# Design review: a minibinder against a Nuclear transport factor 2 family protein

The target is a Nuclear transport factor 2 family protein; the sequence used may be a single domain of it.

Target sequence: MTPPPRPPPPPPPPPPAASPPPPAAQTPPADVKAIEQVVESFRTSLINKDKPTYMDLFFSDKPEDIGWQYVSEDARLQDIRKAKPDAIKARQIPANNFIALIDGAVASPKPKEEKFSNTKIETDGDVASVSFDYSFHDDGVKTNWGKEMWQLIRTEQGWKIFSVVYSIRDSRSPAD

Starting binder: DEMEFMSENRHFMVGRVLLADAKEALARGETDEADRKLKRAIDYFYAATGKGGNSAEAIRLMHEAQRLLDELRARR

The predicted pose of the binder on its target:
């Protein structure tokens, strides 16, 4: 006499689903991708010496409207001061602006290239920051490098660069 | 062909012209002209030390200009 089959036990509860990571609540995926495209277009427009594409990446075509500021690394500054004792870590130089970069590339027949690595993007969909390591290569030779940081704003014409700050290291700088 | 150095950063190009002109003034014995142009060349090379392919060369030429200026001033 076999006992009646017991109803099957309820399946074990599924393991608790790992809580989804908090949503990237202020980093929407479509905006991150669009900003990545701005970074890529900056890189390629410089390689291609494509001033119209380059200029369109910026919020304004007026150099005074766009932040563009270097900061010299300390050992590089010490070397500069051998020839210019009143040099400071960062001097506002109105002629040193985003247009000067592309104009220098267009005027030269030599290849000019920036390489980027370790790019980090933060945004809430209206404003953004980007940071990355950059190196500048002139005719295939790495001449300077550092950290670069952008602020961007979203307009009806897309994401636009509003400001750029960057450090400058070169062969005078410590290897790190 | 405007020479390859005319196709580079504008500040760097002006600095190079001033340095060349200063060397010509030195060769002519025009010491006040040379002093003025060497000082201006240093300032233009400093402005060219930002991002771009000329930055390292601008520092090198800045040092050359300063060396010439020191030699000029040592002669009284």
């Amino acid at each position: 006499m076999t006992p009646p089959p017991r109803p099957p036990p309820p399946p074990p509860p599924p393991p608790p689903a790992a809580s989804p990571p908090p949503p990237a609540a202020q980093t929407p995926p479509a905006d991150v991708k669009a900003i990545e495209q701005v970074v890529e277009s900056f890189r390629t427009s410089l390689i291609n010496k494509d001033k119209p594409t380059y200029m369109d990446l910026f919020f304004s075509d007026k150099p005074e409207d766009i932040g563009w500021q270097y900061v010299s690394e300390d050992a590089r500054l010490q070397d500069i001061r051998k020839a210019k004792p009143d040099a400071i870590k960062a001097r506002q130089i109105p002629a040193n602006n985003f247009i000067a970069l592309i104009d220098g590339a267009v005027a030269s027949p030599k290849p000019k290239e920036e390489k980027f690595s370790n790019t980090k993007i933060e945004t809430d969909g209206d404003v953004a920051s980007v940071s990355f390591d950059y190196s500048f290569h002139d005719d295939g030779v790495k001449t300077n490098w550092g950290k670069e940081m952008w602020q961007l704003i979203r307009t009806e014409q897309g994401w636009k660069i509003f400001s750029v700050v960057y450090s400058i290291r070169d062969s005078r700088s410590p290897a790190d | 062909d405007e020479m390859e150095f005319m196709s580079e950063n504008r500040h760097f190009m002006v600095g190079r012209v001033l340095l060349a002109d200063a060397k010509e003034a030195l060769a002519r014995g025009e010491t006040d002209e040379a002093d003025r142009k060497l000082k201006r060349a240093i300032d233009y090379f400093y402005a060219a030390t930002g991002k771009g392919g000329n930055s390292a060369e601008a520092i090198r030429l800045m040092h050359e200009a300063q060396r010439l200026l020191d030699e000029l001033r040592a002669r009284r």

Every structure here, and every gain or loss in binding, was computed by a structure prediction model; nothing was measured.

## 1. D43E and A47V

Each variant was built on the best design so far, the parent, which here was the starting binder. These two mutations sat in the binder's helix 2. D43->E kept the negative charge on a longer side chain, and A47->V added a little greasy bulk. The parent had no reliably placed complex, so neither residue had contacts worth reading.

Summary for D43E with A47V: a predicted setback. The parent stayed. The variant's placement was just as uncertain, so the contacts offer no explanation.

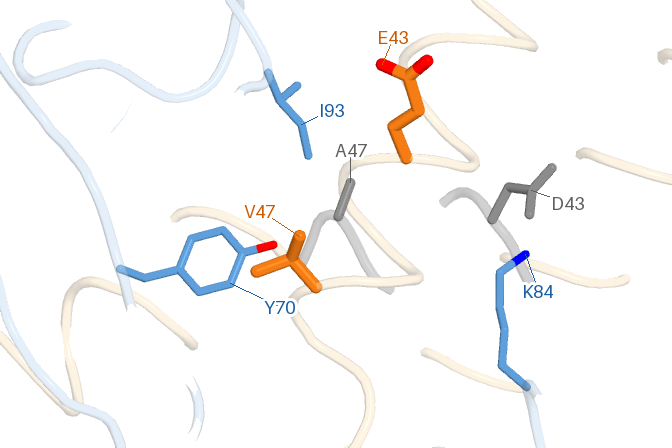
The old side chains of D43 and A47 (gray) and the new E43 and V47 (orange), near the target's Y70, K84 and I93 (blue). Throughout, dashed lines are the polar contacts of just the one model drawn; the text follows the consensus of the predictions, so the two can differ.

## 2. K51R and M62Q

K51->R, in the loop after helix 2, exchanged one positive side chain for another. M62->Q, in helix 3, replaced a greasy side chain with a polar one. Neither old residue had a trustworthy contact.

K51R and M62Q, applied to this binder, were predicted to yield a looser binder of the target, and the parent was kept. With no dependable pose on either side of the change, the two effects can't be separated.

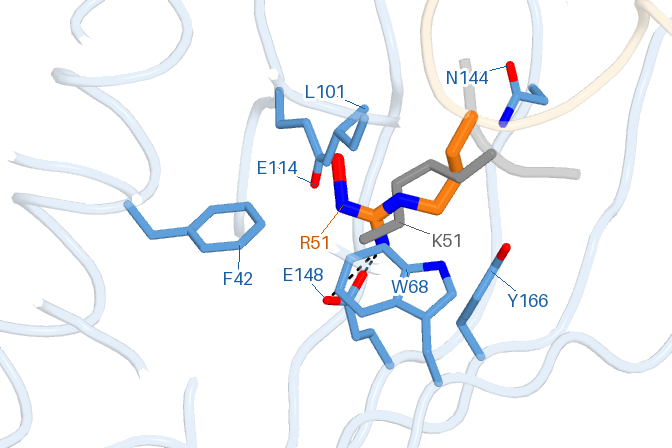
K51R, shown near the target's L101, E114, E148 and Y166.

## 3. I42L and G52A

I42->L reshaped a greasy side chain in helix 2 at nearly constant size. G52->A put a methyl group on a flexible loop glycine. The old contacts were again unknown.

Carrying I42L and G52A, the binder was probably weaker than the parent, which remained in place. Alanine may have stiffened the loop, but no settled pose existed to test that.

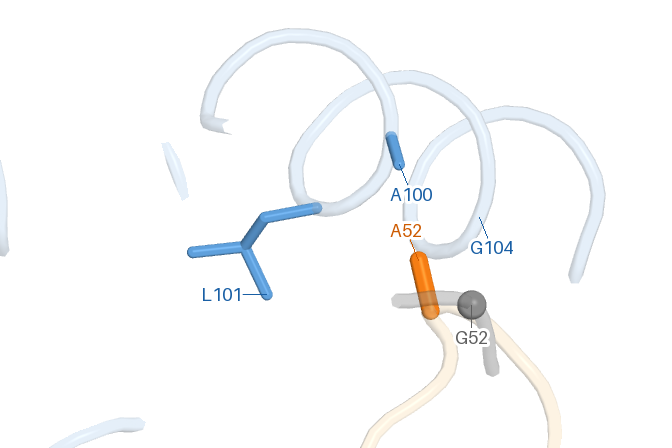
G52A, with the old binder laid onto the new pose, near the target's A100, L101 and G104.

## 4. E8Y and Y46L

In helix 1, E8->Y traded a negative charge for an aromatic ring. In helix 2, Y46->L removed a ring and its hydroxyl but stayed greasy. Nothing reliable was known of what E8 or Y46 touched.

Summary for E8Y with Y46L: a setback, by prediction, and the parent carried on. The new side chains had no readable contacts either, so neither mutation can be singled out.

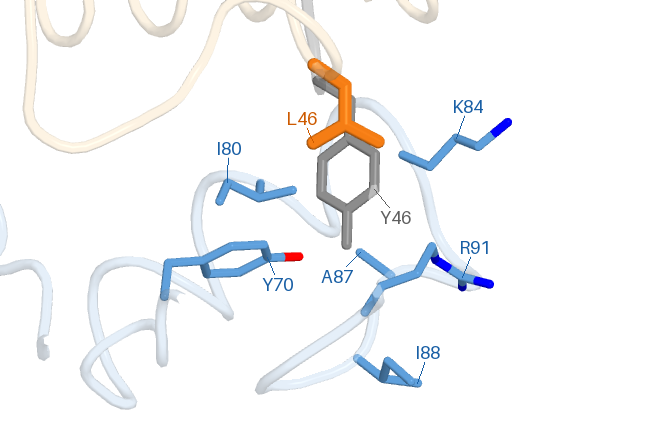
Y46L, near the target's I80, K84, A87, I88 and R91.

## 5. D43T and I59V

D43->T removed the charge at a helix 2 position already tried as glutamate. I59->V trimmed a greasy side chain in helix 3. Neither parent residue had a defined partner on the target.

D43T and I59V, applied to this binder, were expected to yield a looser binder, so the parent was retained. Lost charge and lost bulk are both possible reasons, and the uncertain pose can't decide between them.

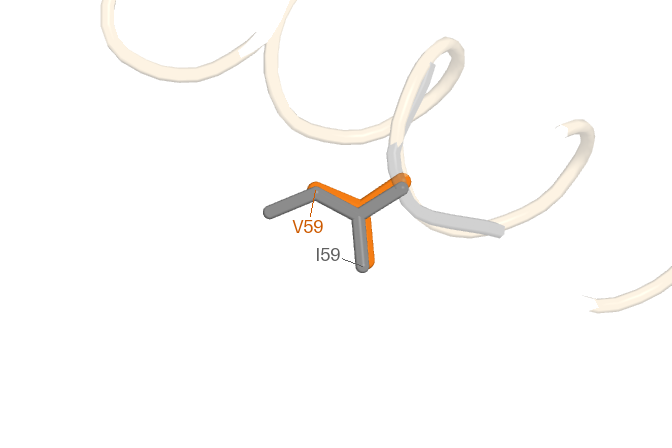
I59V, with the old binder laid onto the new pose; no target residue lies close enough to be drawn.

## 6. G53D

This variant carried one mutation: G53->D, which put a negative side chain on a loop glycine. G53 had no contact that could be read.

Carrying G53D, the binder was probably weaker than the parent, which was kept. Here the loss belongs to a single mutation, though its cause stayed hidden. Glycine's flexibility may matter in this loop.

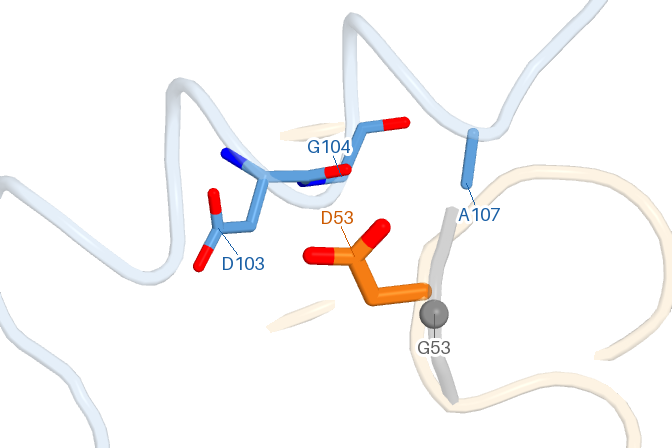
G53D, with the old binder laid onto the new pose, near the target's D103, G104 and A107.

## 7. H11N

H11->N, in helix 1, replaced an aromatic, sometimes charged ring with a smaller neutral amide. H11 had no defined contact in the parent.

Summary for H11N: a large predicted improvement. This variant became the new parent, and its complex was placed with confidence. Yet N11 itself kept no lasting contact with the target, so the interface doesn't explain the gain. An effect on the binder's own fold is possible but unproven.

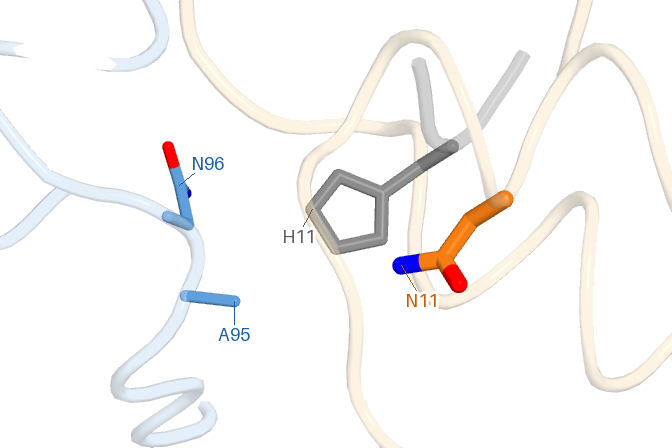
H11N, near the target's A95 and N96.

## 8. M62F and H63Y

Both mutations fell in helix 3. In the parent, M62 packed against the target's I80, A83 and K84. H63 hydrogen-bonded to D79, both to its backbone and to its side chain, and lay against D79, K82 and A83. M62->F and H63->Y put larger aromatic rings at both places.

M62F and H63Y, applied to this binder, were predicted to yield a far looser binder, and the parent stayed. The confident placement was lost, along with every readable contact at these positions. The likely reason is size: two bulkier rings may not have fitted against this helical surface.

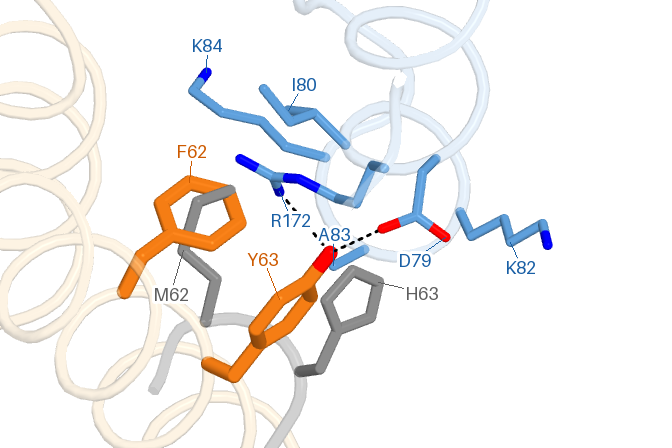
H63Y and M62F, near the target's D79, I80, K82, A83 and K84.

## 9. N9Y and K51Y

N9, in helix 1, had no lasting contact with the target. K51 was busy: it formed salt bridges with the target's E114 and E148, packed against E114, Y134 and Y166, and hydrogen-bonded to Y166 through its own backbone. N9->Y and K51->Y placed a tyrosine at each position.

Carrying N9Y and K51Y, the binder was probably stronger than the parent, and it took over that role. Y51 gave up the salt bridges, packing instead on A100 and L101 and hydrogen-bonding to their backbone. Y9 still had no steady partner. The contacts don't show which mutation helped.

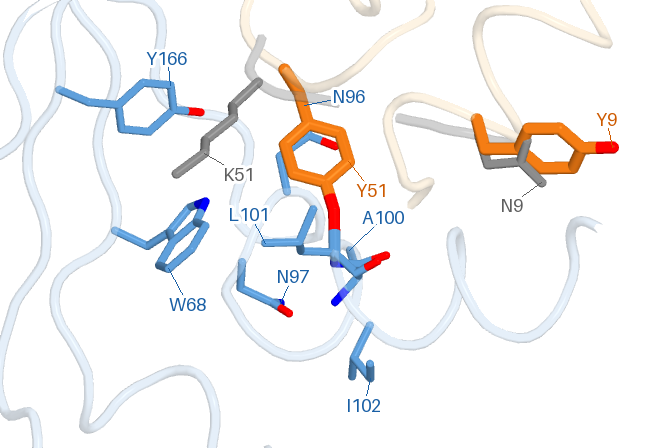
K51Y and N9Y, near the target's N96, A100, L101 and Y166.

## 10. Y51K

Y51->K restored the lysine while keeping Y9. The parent's Y51 packed on A100 and L101 and hydrogen-bonded to their backbone.

Summary for Y51K: a neutral change, by prediction, so the parent was kept. K51 regained its salt bridges with E114 and E148 and its packing on E114, Y134, F136 and Y166. Charge pairing in one place probably offset the tyrosine's contacts in another. As position 51 made little difference here, N9Y becomes the likelier source of the previous gain.

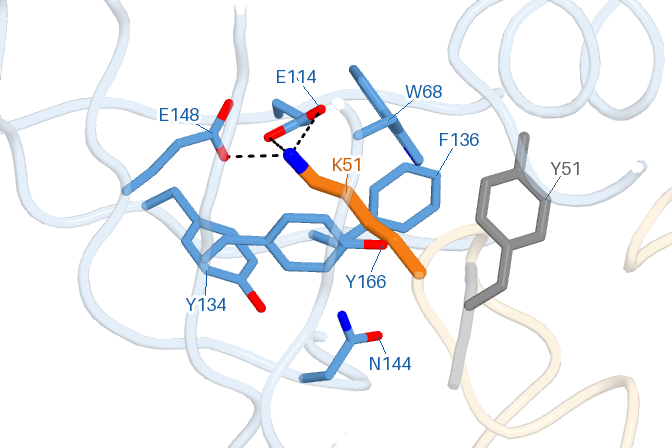
Y51K, near the target's E114, Y134, F136, E148 and Y166.

## 11. Y51K and L72A

Y51->K was repeated, now with L72->A near the end of helix 3. Y51 had the same contacts with A100 and L101 as before, while L72 had no steady contact with the target.

Y51K and L72A, applied to this binder, were predicted to yield a binder equivalent to the parent, which stayed. K51 again paired with E114 and E148, and A72 touched nothing lasting. Trimming a side chain that faced no target residue probably cost the interface little.

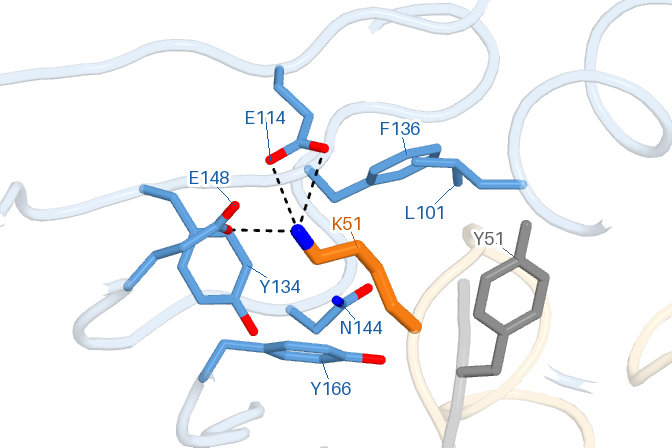
Y51K, near the target's L101, E114, Y134, E148 and Y166.

## 12. Y51W and H63N

Y51->W enlarged the loop's aromatic ring, replacing a residue that packed on and hydrogen-bonded to A100 and L101. H63->N shrank a helix 3 side chain that hydrogen-bonded to D79 and packed on D79 and K82.

Carrying Y51W and H63N, the binder was probably much weaker than the parent, which was kept. W51 packed on L101, E114 and Y166 but lost the hydrogen bonds to the backbone of A100 and L101. N63 kept only a hydrogen bond to D79. Asparagine's smaller size may explain the lost packing, but the two mutations' shares are unknown.

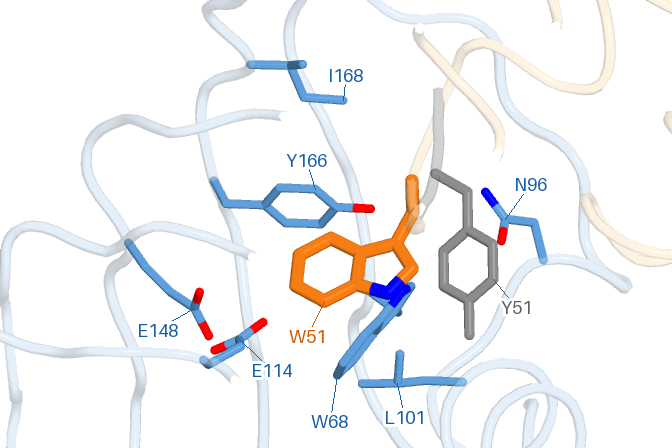
Y51W, near the target's L101, E114, E148 and Y166.

## 13. S7P and A56G

S7, in the loop before helix 1, made only glancing contact with the target's A95, N96 and A100. A56, in helix 3, hydrogen-bonded to R172 through its backbone. The mutations were S7->P and A56->G.

Summary for S7P with A56G: a neutral change, by prediction, and the parent stayed. P7 packed on A95, and Y9 now reached D103 and G104, while G56 lost its hydrogen bond and merely grazed R172. The gains and losses probably balanced.

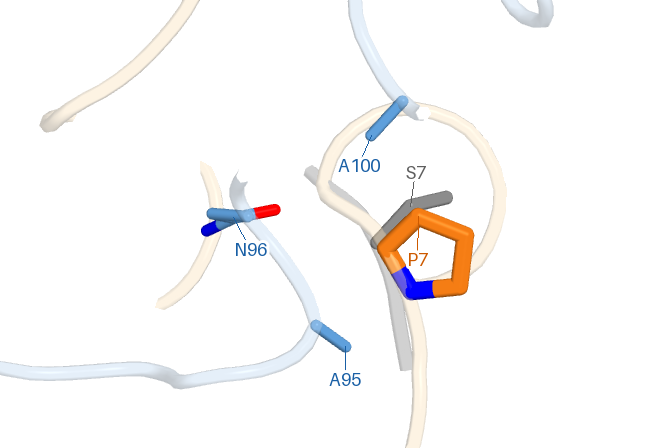
S7P, near the target's A95, N96 and A100.

## 14. Y46R and G53V

Y46, in helix 2, packed on the target's I80, K84, A87 and R91, and its side chain hydrogen-bonded to the backbone of I88. G53, in the loop, lightly brushed F136, D138, T143 and N144. Y46->R brought in a positive charge, and G53->V a branched greasy side chain.

Y46R and G53V, applied to this binder, were predicted to yield a far looser binder, so the parent was kept. The complex no longer had a dependable placement. Arginine beside the target's K84 and R91 probably invited charge repulsion, though G53V may share the blame.

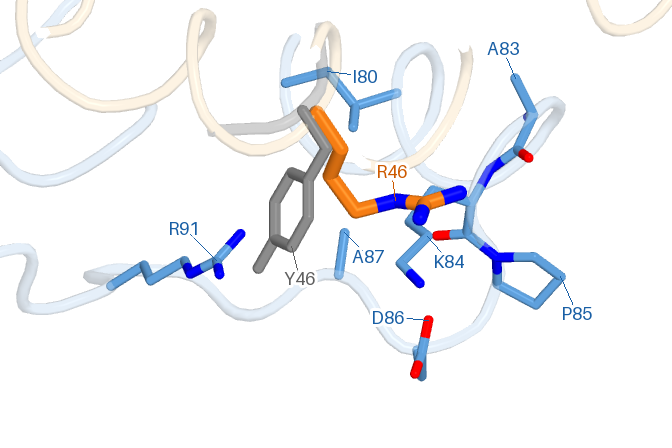
Y46R, with the variant laid onto the earlier design's pose, near the target's I80, K84, A87 and R91.

## 15. Y51K and Q66R

Y51->K appeared again, this time with Q66->R in helix 3. Y51 still held A100 and L101, and Q66 packed on the target's A83.

Carrying Y51K and Q66R, the binder was probably stronger than the parent, and it became the new one. K51 recovered its salt bridges with E114 and E148. R66 kept its packing on A83 and added a side-chain hydrogen bond to that residue's backbone. Since Y51K alone had been neutral on the same parent, Q66R probably supplied the gain, perhaps through arginine's longer, more polar reach.

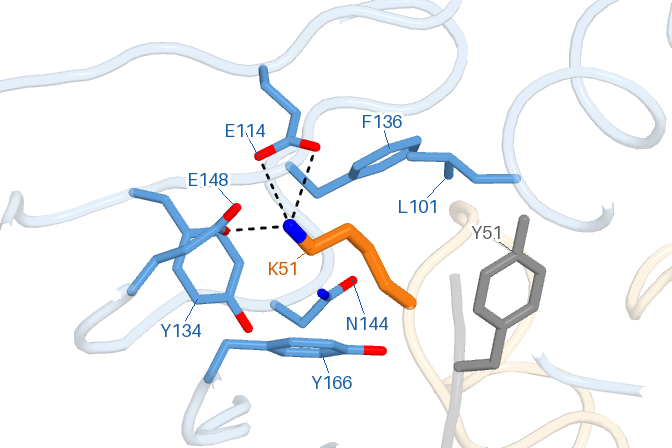
Y51K, near the target's L101, E114, Y134, E148 and Y166.

## 16. I42P

I42, in helix 2, packed on the target's K84. I42->P was the only mutation.

Summary for I42P: a predicted setback, and the parent stayed. P42 had no lasting contact with the target, and R66 lost its hydrogen bond to the backbone of A83, although I59 gained packing on R76. Proline fits poorly within a helix, which probably disturbed more than this one contact.

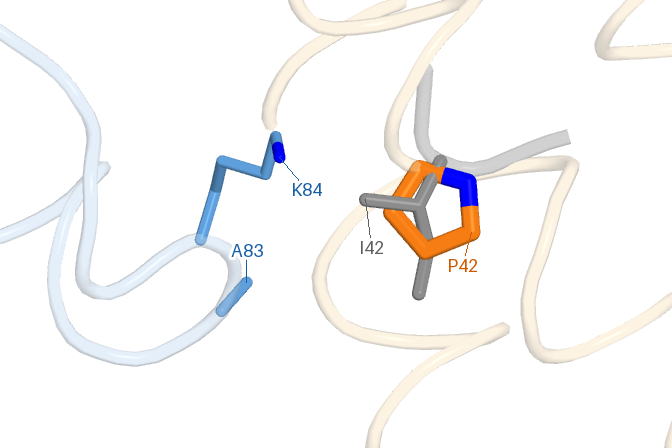
I42P, near the target's A83 and K84.

## 17. Y46M and M62W

Y46 still packed on I80, K84, A87 and R91 and hydrogen-bonded to the backbone of I88. Nearby on the interface, M62 packed on I80 and A83. Y46->M gave up the ring for a flexible greasy chain, and M62->W did roughly the reverse.

Y46M and M62W, applied to this binder, were predicted to yield a far looser binder, and the parent was kept. No trustworthy pose remained. Methionine can't replace tyrosine's hydroxyl, and tryptophan is much bulkier than methionine; either could have contributed.

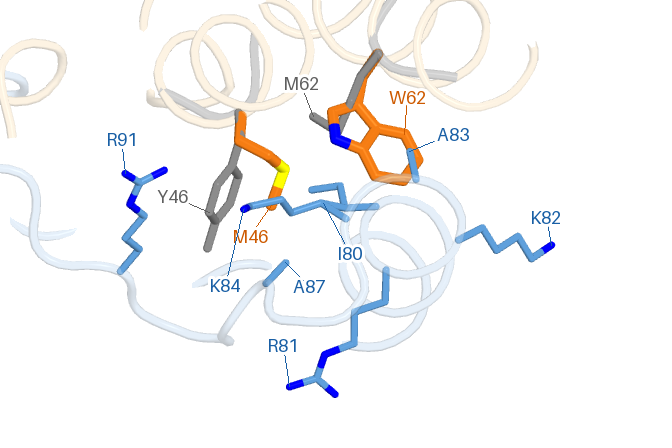
Y46M and M62W, with the variant laid onto the earlier design's pose, near the target's I80, A83, K84, A87 and R91.

## 18. Y9F and I42E

In this parent, Y9 packed on the target's G104 and A107, and I42 on K84. Y9->F removed only a hydroxyl. I42->E replaced a greasy side chain with a negative one.

Carrying Y9F and I42E, the binder was probably much weaker than the parent, which stayed in place. F9 only skimmed G104 and A107, and E42 did the same with A83 and K84. Opposite charge alone evidently didn't secure a salt bridge to K84 in the model. The loss can't be divided between the two mutations.

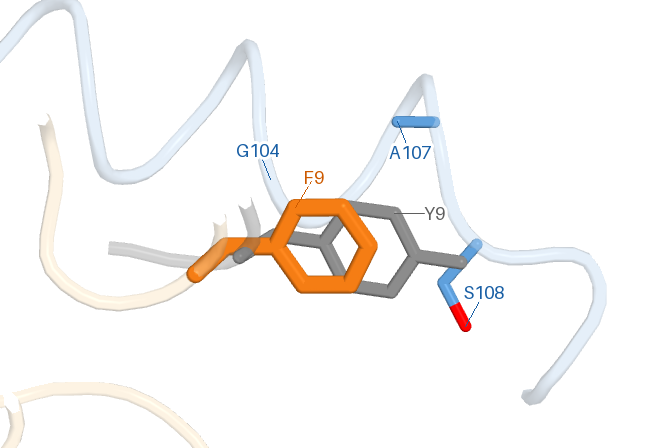
Y9F, near the target's G104, A107 and S108.

## The best design

The overall best was the Y51K and Q66R variant. It differs from the starting binder by N9Y, H11N and Q66R, with K51 back in its original form, and it was predicted to bind far better than the start.

Final binder: DEMEFMSEYRNFMVGRVLLADAKEALARGETDEADRKLKRAIDYFYAATGKGGNSAEAIRLMHEARRLLDELRARR

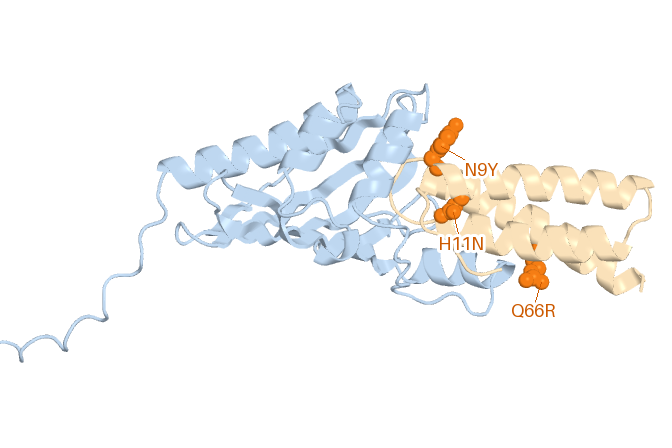
The whole final complex, with the target in pale blue, the binder in pale orange, and the side chains that differ from the start as orange spheres.

## What this target wants from a binder

The predictions favor a binder whose helices 2 and 3 cover the target's I80 to R91 stretch. Y46 looks central: it offers a ring for I80, K84, A87 and R91 and a hydrogen bond to I88's backbone. Leucine, arginine and methionine all fared worse there, though always alongside another mutation. Next to it, position 42 favors isoleucine; proline lost on its own, and leucine and glutamate lost in pairs. D43 forms a salt bridge with K84 in the final model, and neither paired replacement helped.

On helix 3, M62 and H63 are best left alone. Larger rings at either position, glutamine at 62 and asparagine at 63 all came with losses, again in pairs. Arginine at 66 is a probable gain through A83.

Position 51 is more forgiving. Lysine, which pairs with the acidic E114 and E148, and tyrosine, which uses A100 and L101, were predicted to be about equal, while tryptophan lost in company with H63N. Tyrosine at 9 is probably worth keeping for G104 and A107. N11 brought a large predicted gain with no contact to explain it, so it should be preserved without assuming a reason.

The main things to avoid are positive charge at 46, extra bulk at 62 and 63, proline at 42, and casual replacement of the loop glycine at 53, where aspartate alone was unfavorable.